# Fitting a nanobody to an archaeal VapC9 protein

The surface this nanobody covers consists of two helical stretches and an adjoining loop, where aromatic and aliphatic side chains sit among charged and polar ones. It belongs to the VapC9 PIN-like domain-containing protein from Archaea, and the sequence here may represent just one domain.

Target sequence: MNVVLDANALMMPFEYRLNLDLEIKRVLGNVNILVPSCILGELERLSRKRWEAKAALQLAKKYEMIEVEKLGDNGVLEAAKKLNAYVVTNDRAFARILKKEGIKVISMKQNHLVIEND

Starting nanobody: EVQLVESGGGLVQPGGSLRLSCAASGRTSSITAMGWFRQAPGKGRELVASIAAASGATYYPDSVEGRFTISRDNAKRMVYLQMNSLRAEDTAVYYCAAKVSRPSGDLADYWGQGTQVTVSS

Predicted starting complex, target first:
């Protein structure tokens, strides 16, 4: 079972009182956590102005990377389809797109991750 | 509101060590991350270490990795920066910083007054 993180998910440990690894384990058990290659570039650009993004970029490098051709949300969607993965995101518009594509979504509520209903 | 007070700065020779301390007070339960920045004369502030409040995940830039260690004591509401193998280029004012979530949901940065570290033979 696989989970894909977007940039906002990787920022969560530094913007909220949330332990990302423990929360993923709590909702899904032992899974493979992957970061799409496009997200590393996004975090690098954010890190020029936001110090939490510098920390998020270093955190992202501890996870397995999956190479994708597309950028941004489309890159995350590409990764999720390739891996048949859950996606962690708080972007409600992107969550709707993911659900229409049959991708399972995990979001944050009150500093905890929850699996969203279809 | 969060207040941060640094201590432990001083004069040290190259190759020496210092330990900086940062005491946090106020609404410390709203802190999501702590960090140490430094600012040398004529330069901008540089992040040299950070630690996530919940997970304890740390960050270090390449310039200090392996030499600096951030740690915390949650019971005492303290964050520390252990600086080893100090070099002349580490000379700067060091600031403790906290990232705080507000009730509005916005994030804010809070800063200490700074403590001078001088590395000189």
């Amino acid at each position: 079972m696989n989970v894909v993180l977007d940039a906002n998910a990787l920022m969560m440990p530094f913007e909220y009182r949330l332990n990302l690894d423990l929360e993923i384990k709590r909702v899904l058990g032992n899974v493979n956590i992957l970061v799409p290659s496009c997200i590393l570039g996004e975090l690098e650009r954010l890190s020029r102005k936001r110090w939490e993004a510098k920390a998020a970029l270093q955190l992202a490098k501890k996870y397995e990377m999956i190479e994708v051709e597309k950028l941004g949300d489309n890159g995350v969607l590409e990764a999720a389809k390739k891996l048949n993965a859950y996606v962690v995101t708080n972007d409600r518009a992107f969550a709707r797109i993911l659900k229409k594509e049959g991708i399972k979504v995990i979001s944050m509520k009150q500093n905890h991750l929850v699996i969203e209903n279809d | 509101e969060v207040q941060l007070v640094e201590s432990g700065g001083g004069l040290v020779q190259p190759g020496g060590s210092l330990r900086l301390s940062c005491a946090a007070s106020g609404r410390t339960s709203s802190i999501t991350a702590m960090g140490w920045f430094r600012q040398a004369p004529g330069k901008g502030r540089e992040l040299v270490a950070s630690i996530a409040a919940a997970s304890g995940a740390t960050y270090y830039p390449d310039s200090v990795e392996g030499r600096f260690t951030i740690s915390r004591d949650n019971a005492k509401r303290m964050v520390y920066l252990q600086m080893n193998s100090l070099r002349a280029e580490d000379t700067a004012v060091y600031y403790c910083a906290a990232k705080v979530s507000r009730p509005s949901g916005d994030l804010a940065d809070y800063w200490g007054q700074g403590t001078q570290v001088t590395v000189s033979s």

On the target, one helical stretch supplies P13, F14 and E15, the loop runs from Y16 to N19, and the other helix supplies W51, E52, K54, A55, Q58 and L59. The nanobody meets them with its three variable loops, CDR1 to CDR3, and part of its framework. Numbering is sequential along each chain and follows no antibody scheme.

All structures and outcomes here are computed, with nothing measured at the bench. Each mutant carries one or more swaps in the binder and is built from, and compared with, the running best, which at first is the starting nanobody.

## Mutant 1

D109→L, in CDR3, is far inferior by the score. The aspartate lies against target W51 and hydrogen-bonds to it, whereas leucine keeps the contact but cannot make the bond. Around the same tryptophan, binder A97 gains a contact and binder S50 loses one. Although tryptophan is largely hydrophobic, its ring NH is a hydrogen-bond donor, and taking away its partner is a likely cause of the drop. D109 stays.

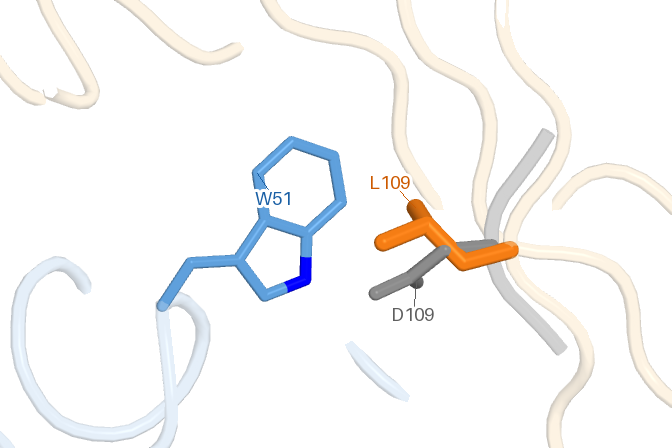
D109→L beside target W51, with the old side chain in gray, the new one in orange and the target in blue. These views use one predicted model apiece and draw its polar contacts as dashes; the text counts only contacts that most of the models share.

## Mutant 2

T32→S, in CDR1, scores about level with the running best. Threonine hydrogen-bonds to the backbone of target F14 and rests against target E15 and Y16. Serine does the same and adds a bond to the E15 backbone, while binder A33 settles against F14. The extra contacts bring no clear benefit, and T32 remains.

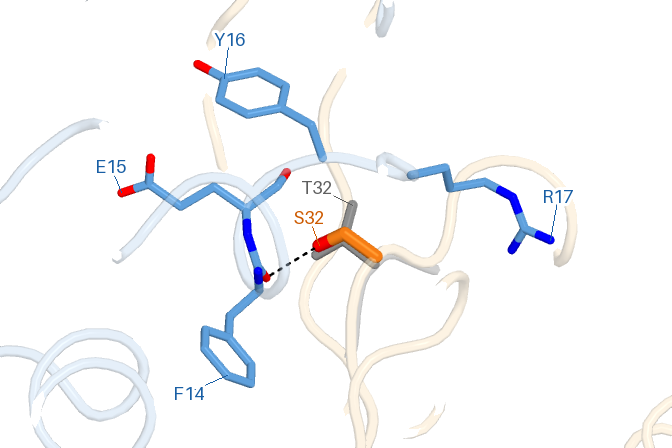
T32→S with target F14, E15, Y16 and R17.

## Mutant 3

A33→Y + A54→V, in CDR1 and CDR2, gives a far inferior score. Beforehand, binder A33 only grazes target F14 and W51, and binder A54 sits against target R17 and L18. The mutant cannot be placed reliably on the target, so its contacts are unknown. Either larger side chain might crowd the interface, but their effects cannot be separated, and neither is kept.

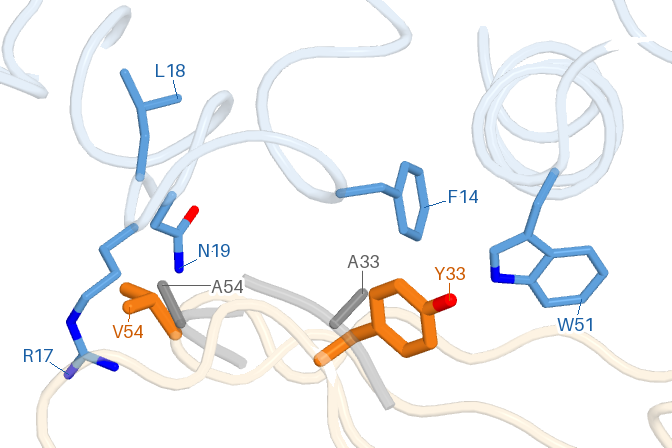
A33→Y + A54→V with target F14, R17, L18, N19 and W51.

## Mutant 4

With Y59→D, in CDR2, the design is far inferior by the score. The tyrosine lies along target K54, A55 and Q58, and with aspartate there is no dependable model of the complex. An acid near a lysine may look attractive, but a short, charged side chain probably cannot replace a broad ring lying on a helix. Y59 stays.

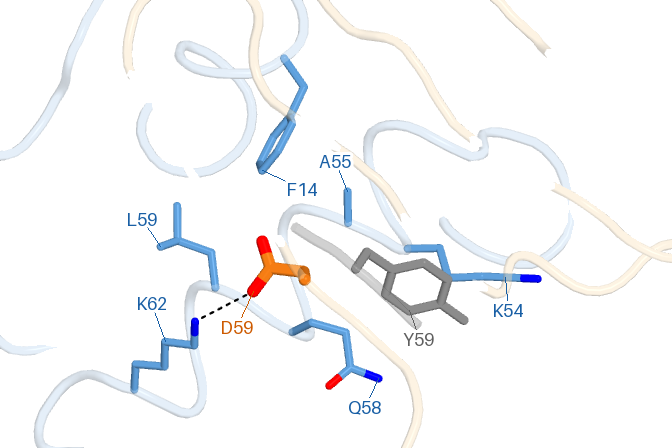
Y59→D with target F14, K54, A55, Q58, L59 and K62.

## Mutant 5

Y59→S is also far inferior to the running best. Serine still touches target A55 and Q58, and trades tyrosine's packing on target K54 for a hydrogen bond to its backbone. Elsewhere, binder L107 leaves target E15, and binder D109 loses its bond to target W51. The new bond apparently cannot make up for the missing ring and these wider losses, so the swap is dropped.

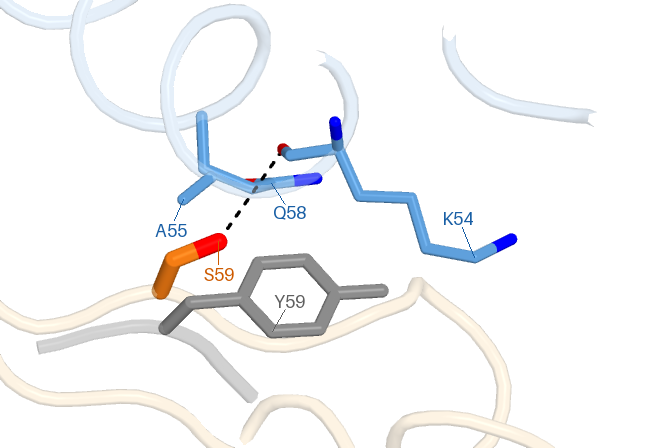
Y59→S with target K54, A55 and Q58.

## Mutant 6

T32→A is superior by the score and becomes the running best. Alanine gives up the hydrogen bond to the backbone of target F14 but stays against target E15 and Y16. Other binder residues gain contacts: the S29 backbone bonds to target R17, A33 meets F14, and K99 meets E15. The smaller side chain may let CDR1 settle more favorably, which is a reason to look beyond the swapped residue when reading a model.

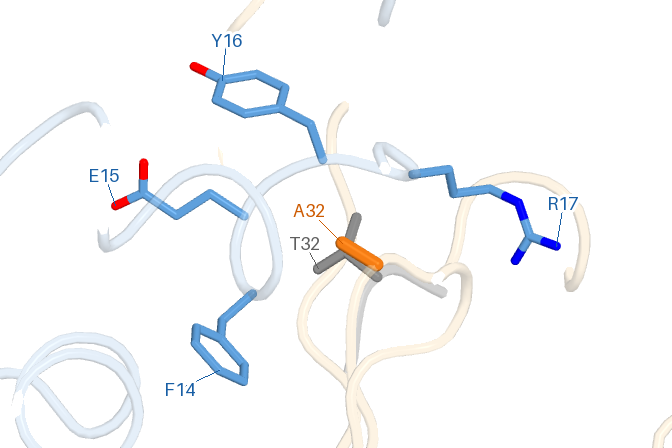
T32→A with target F14, E15, Y16 and R17.

## Mutant 7

A57→F, in CDR2, earns a superior score and is carried forward alongside A32. Alanine reaches only target F14, while phenylalanine keeps that contact and extends to target Q58 and L59. The ring thus spans both helical stretches. Burying more nonpolar surface, with no polar group left needing a partner, is the likely source of the gain.

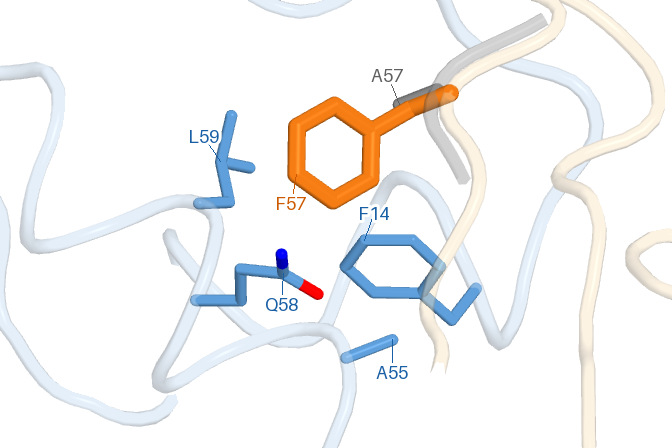
A57→F with target F14, A55, Q58 and L59.

## Mutant 8

S50→T + A98→K, in CDR2 and CDR3, is inferior by the score. Threonine touches target W51 as serine does, while lysine finds no lasting partner where alanine brushes that ring. Binder A33, A52 and A54 pick up contacts with target W51, P13 and N19, respectively. These contacts do not explain the decline, and either swap could be responsible. Both are discarded.

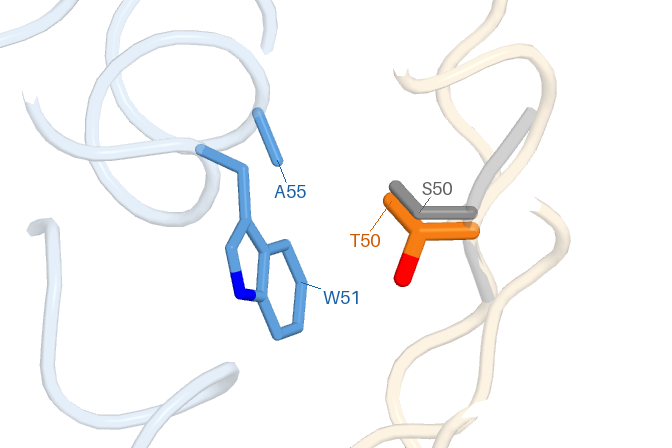
S50→T with target W51 and A55.

## Mutant 9

A33→F + A108→P, in CDR1 and CDR3, proves superior, and both swaps join the running best. Where alanine 33 touches only target F14, phenylalanine also reaches target W51, E52 and A55, and binder A97 comes against W51 too. Position 108 has no stable target contact before or after. A ring filling the space between the target's aromatic side chains is an appealing explanation, but proline might help by stiffening CDR3, and neither swap is tested alone.

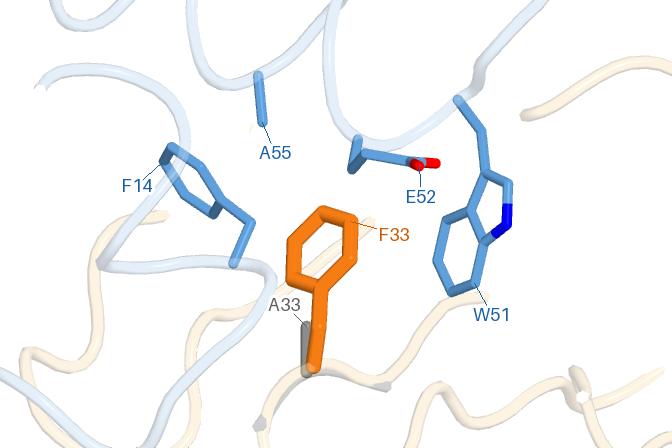
A33→F with target F14, W51, E52 and A55.

## Mutant 10

By the score, S50→V is far inferior, so S50 stays. Valine still touches target W51, but contacts shift elsewhere. Binder F33 loses target E52, binder A32 loses target E15, and the backbone bond to target R17 passes from binder S29 to T28. New contacts from binder A54 to target N19 and binder K99 to the E15 backbone do not rescue it. A branched side chain may fit poorly beside W51, which would also agree with the threonine in mutant 8.

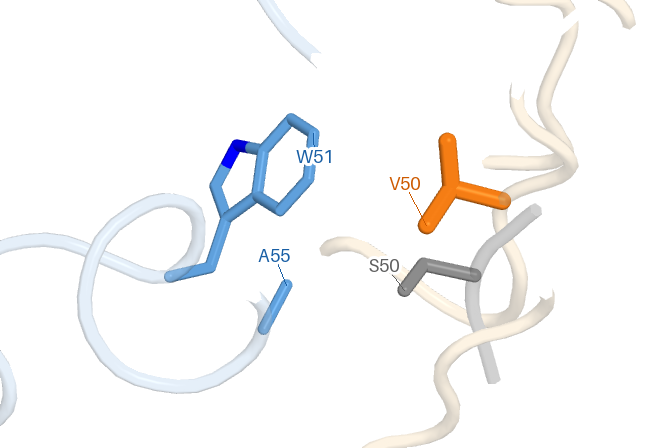
S50→V with target W51 and A55.

## Mutant 11

A32→S leaves the score essentially unchanged. Serine keeps alanine's contacts with target E15 and Y16 and adds hydrogen bonds to the backbones of target F14 and E15. As in mutant 2, added bonding here brings no evident reward, perhaps because a buried hydroxyl must first give up its bonds to water. The running best keeps A32.

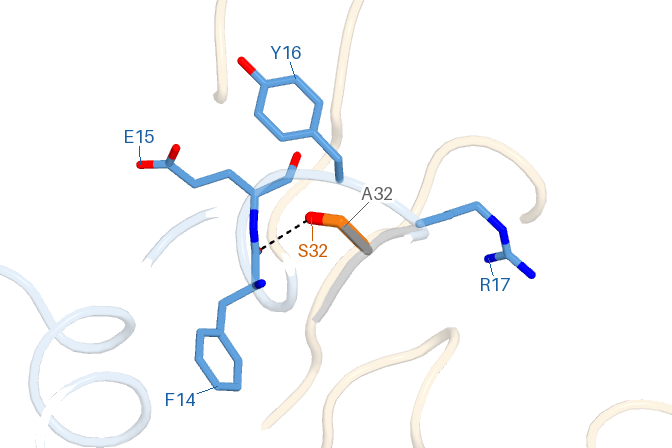
A32→S with target F14, E15, Y16 and R17.

## Mutant 12

F57→L + A97→F, in CDR2 and CDR3, comes out far inferior by the score. Leucine holds target F14 and L59 but no longer reaches Q58, and phenylalanine 97 fails to keep alanine's contact with target W51. Binder S29, F33 and L47 also lose their links to target R17, E52 and K54, respectively. Reduced reach at 57, excess bulk at 97, or both could be unsettling the interface. Neither swap is kept.

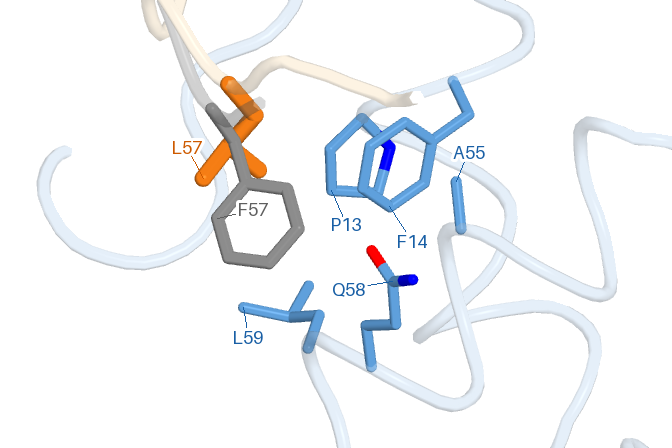
F57→L with target P13, F14, A55, Q58 and L59.

## Mutant 13

The CDR3 pair A98→L + S101→G is far inferior and is set aside. In the running best, A98 only skims target W51, and S101 is at the fringe of target E15, Y16 and R17. The mutant yields no trustworthy placement, and such faint contacts do not explain why. Added bulk or glycine's flexibility might alter the loop's shape.

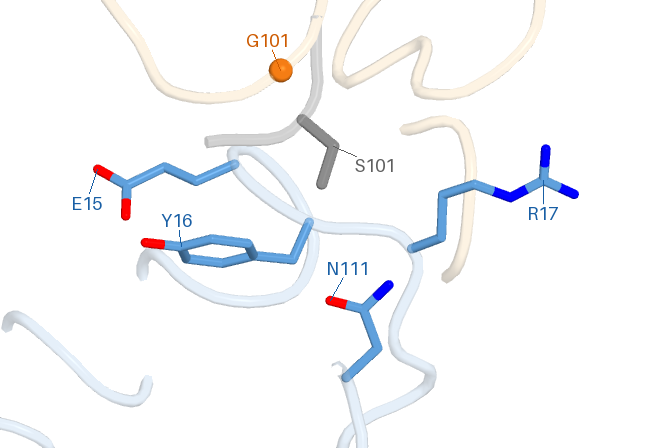
S101→G with target E15, Y16, R17 and N111.

## Mutant 14

A54→G, in CDR2, roughly ties with the running best. Alanine rests on target R17 and L18, whereas glycine hardly reaches them or N19. Binder A53 moves against R17, and binder S29 loses its backbone bond to that arginine. The methyl group seems dispensable, but removing it gains nothing clear, so A54 stays.

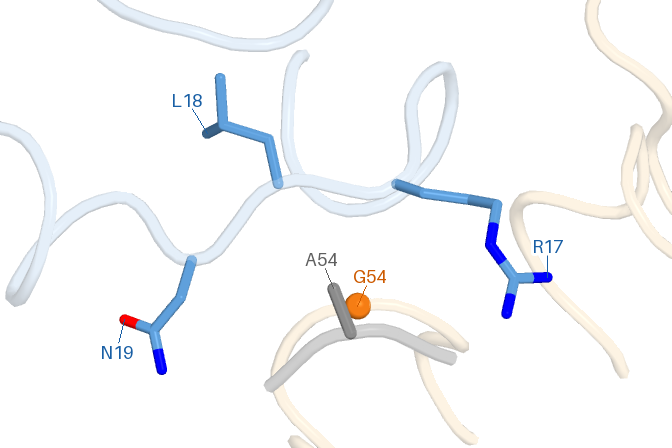
A54→G with target R17, L18 and N19.

## Mutant 15

S55→V, in CDR2, makes the design far inferior by the score. Serine sits against target N19, and with valine the binding arrangement becomes too uncertain to read. A branched, nonpolar group plausibly suits this polar stretch of loop less well than a small hydroxyl does. S55 is retained.

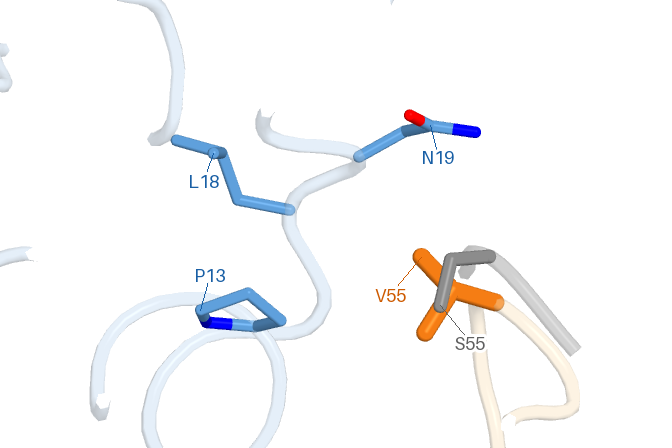
S55→V with target P13, L18 and N19.

## Mutant 16

The score for Y59→W is far inferior, and the running best stands. Tyrosine's fit along target K54, A55 and Q58 gives way to a complex that cannot be modelled with confidence. Being aromatic is evidently not enough here. Tryptophan's fused rings may be too wide, and they lack tyrosine's hydroxyl.

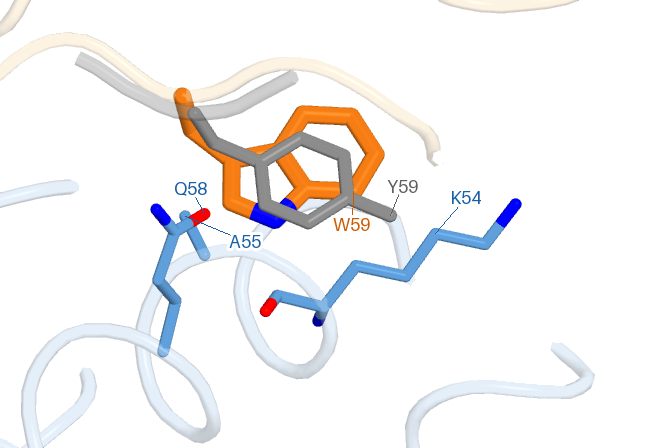
Y59→W with target K54, A55 and Q58.

## Mutant 17

F33→M + A52→M, in CDR1 and CDR2, is inferior by the score. Methionine 33 keeps target F14, W51 and E52 but loses A55, while methionine 52 extends alanine's contact with F14 to target A55 and L59. Binder A32 and L107 gain F14, but A32 leaves target E15 and Y16, and binder I31 loses its backbone bond to target R17. The flexible chains may cover the hydrophobic patch at the cost of displacing CDR1. Neither is carried forward.

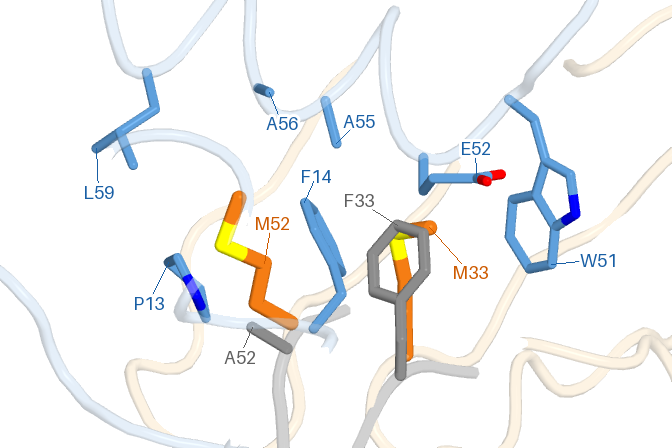
F33→M + A52→M with target P13, F14, W51, E52, A55, A56 and L59.

## Mutant 18

Y59→L is far inferior to the running best, which keeps its tyrosine. No reliable model shows whether leucine preserves any of the ring's contacts with target K54, A55 and Q58. Since aspartate, serine and tryptophan also fare badly, the position seems to depend on tyrosine's particular shape and chemistry more than on hydrophobicity alone.

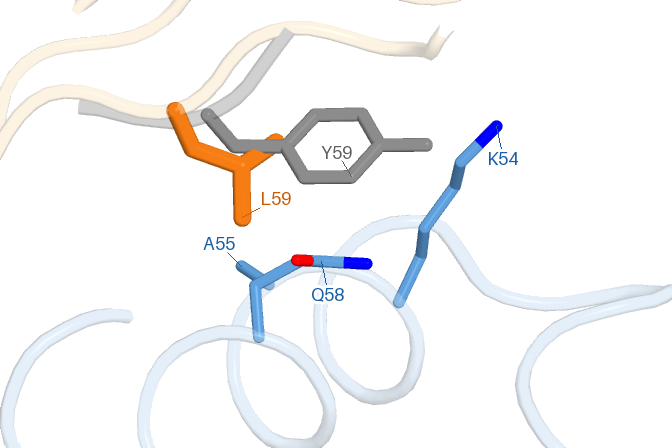
Y59→L with target K54, A55 and Q58.

## The final design

The overall best is mutant 9, which carries T32→A + A33→F + A57→F + A108→P. It is far superior to the starting nanobody by the score, and its interface is predicted with confidence.

Final nanobody: EVQLVESGGGLVQPGGSLRLSCAASGRTSSIAFMGWFRQAPGKGRELVASIAAASGFTYYPDSVEGRFTISRDNAKRMVYLQMNSLRAEDTAVYYCAAKVSRPSGDLPDYWGQGTQVTVSS

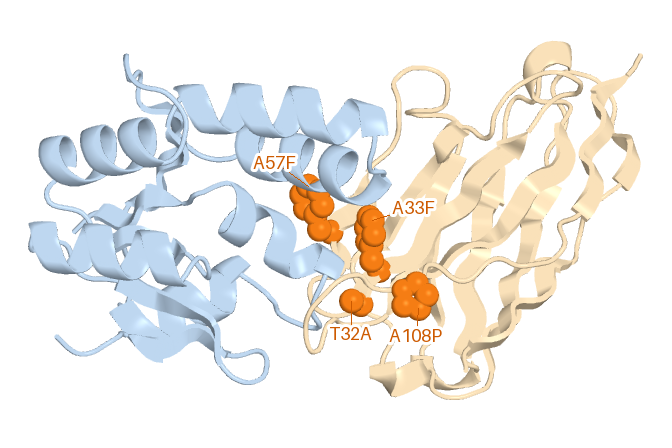
The whole final complex, with the target in pale blue, the binder in pale orange and the side chains that differ from the start as orange spheres.

## What this target wants from a binder

The predictions favor aromatic rings across the two helical stretches. Binder F57 joins target F14 to Q58 and L59, and binder Y59 lies along target K54, A55 and Q58. Binder F33 reaches both F14 and W51 on the target, although it shares its credit with P108.

Around target W51, the favored arrangement mixes packing with polar chemistry. Binder F37, L47 and A97 touch the tryptophan, a small serine at 50 fits beside it, and D109 supplies a hydrogen bond. In the final model, binder K99 and R102 form salt bridges with target E52 and E15, respectively, while binder R72 sits near the like-charged target R17. No swap tests these charged pairs.

Along the target's loop, the predictions favor small binder residues: alanine or serine at 32, alanine or glycine at 54, and serine at 55, with the backbones of S29 and I31 bonding to target R17. They argue against replacing binder Y59, putting leucine at 109, or putting valine at 50 or 55. Bulk at 97 or 98 also looks risky, though it appears only in paired swaps. An added contact or hydrogen bond is not enough to improve predicted binding, so each needs weighing against what shifts elsewhere in the interface.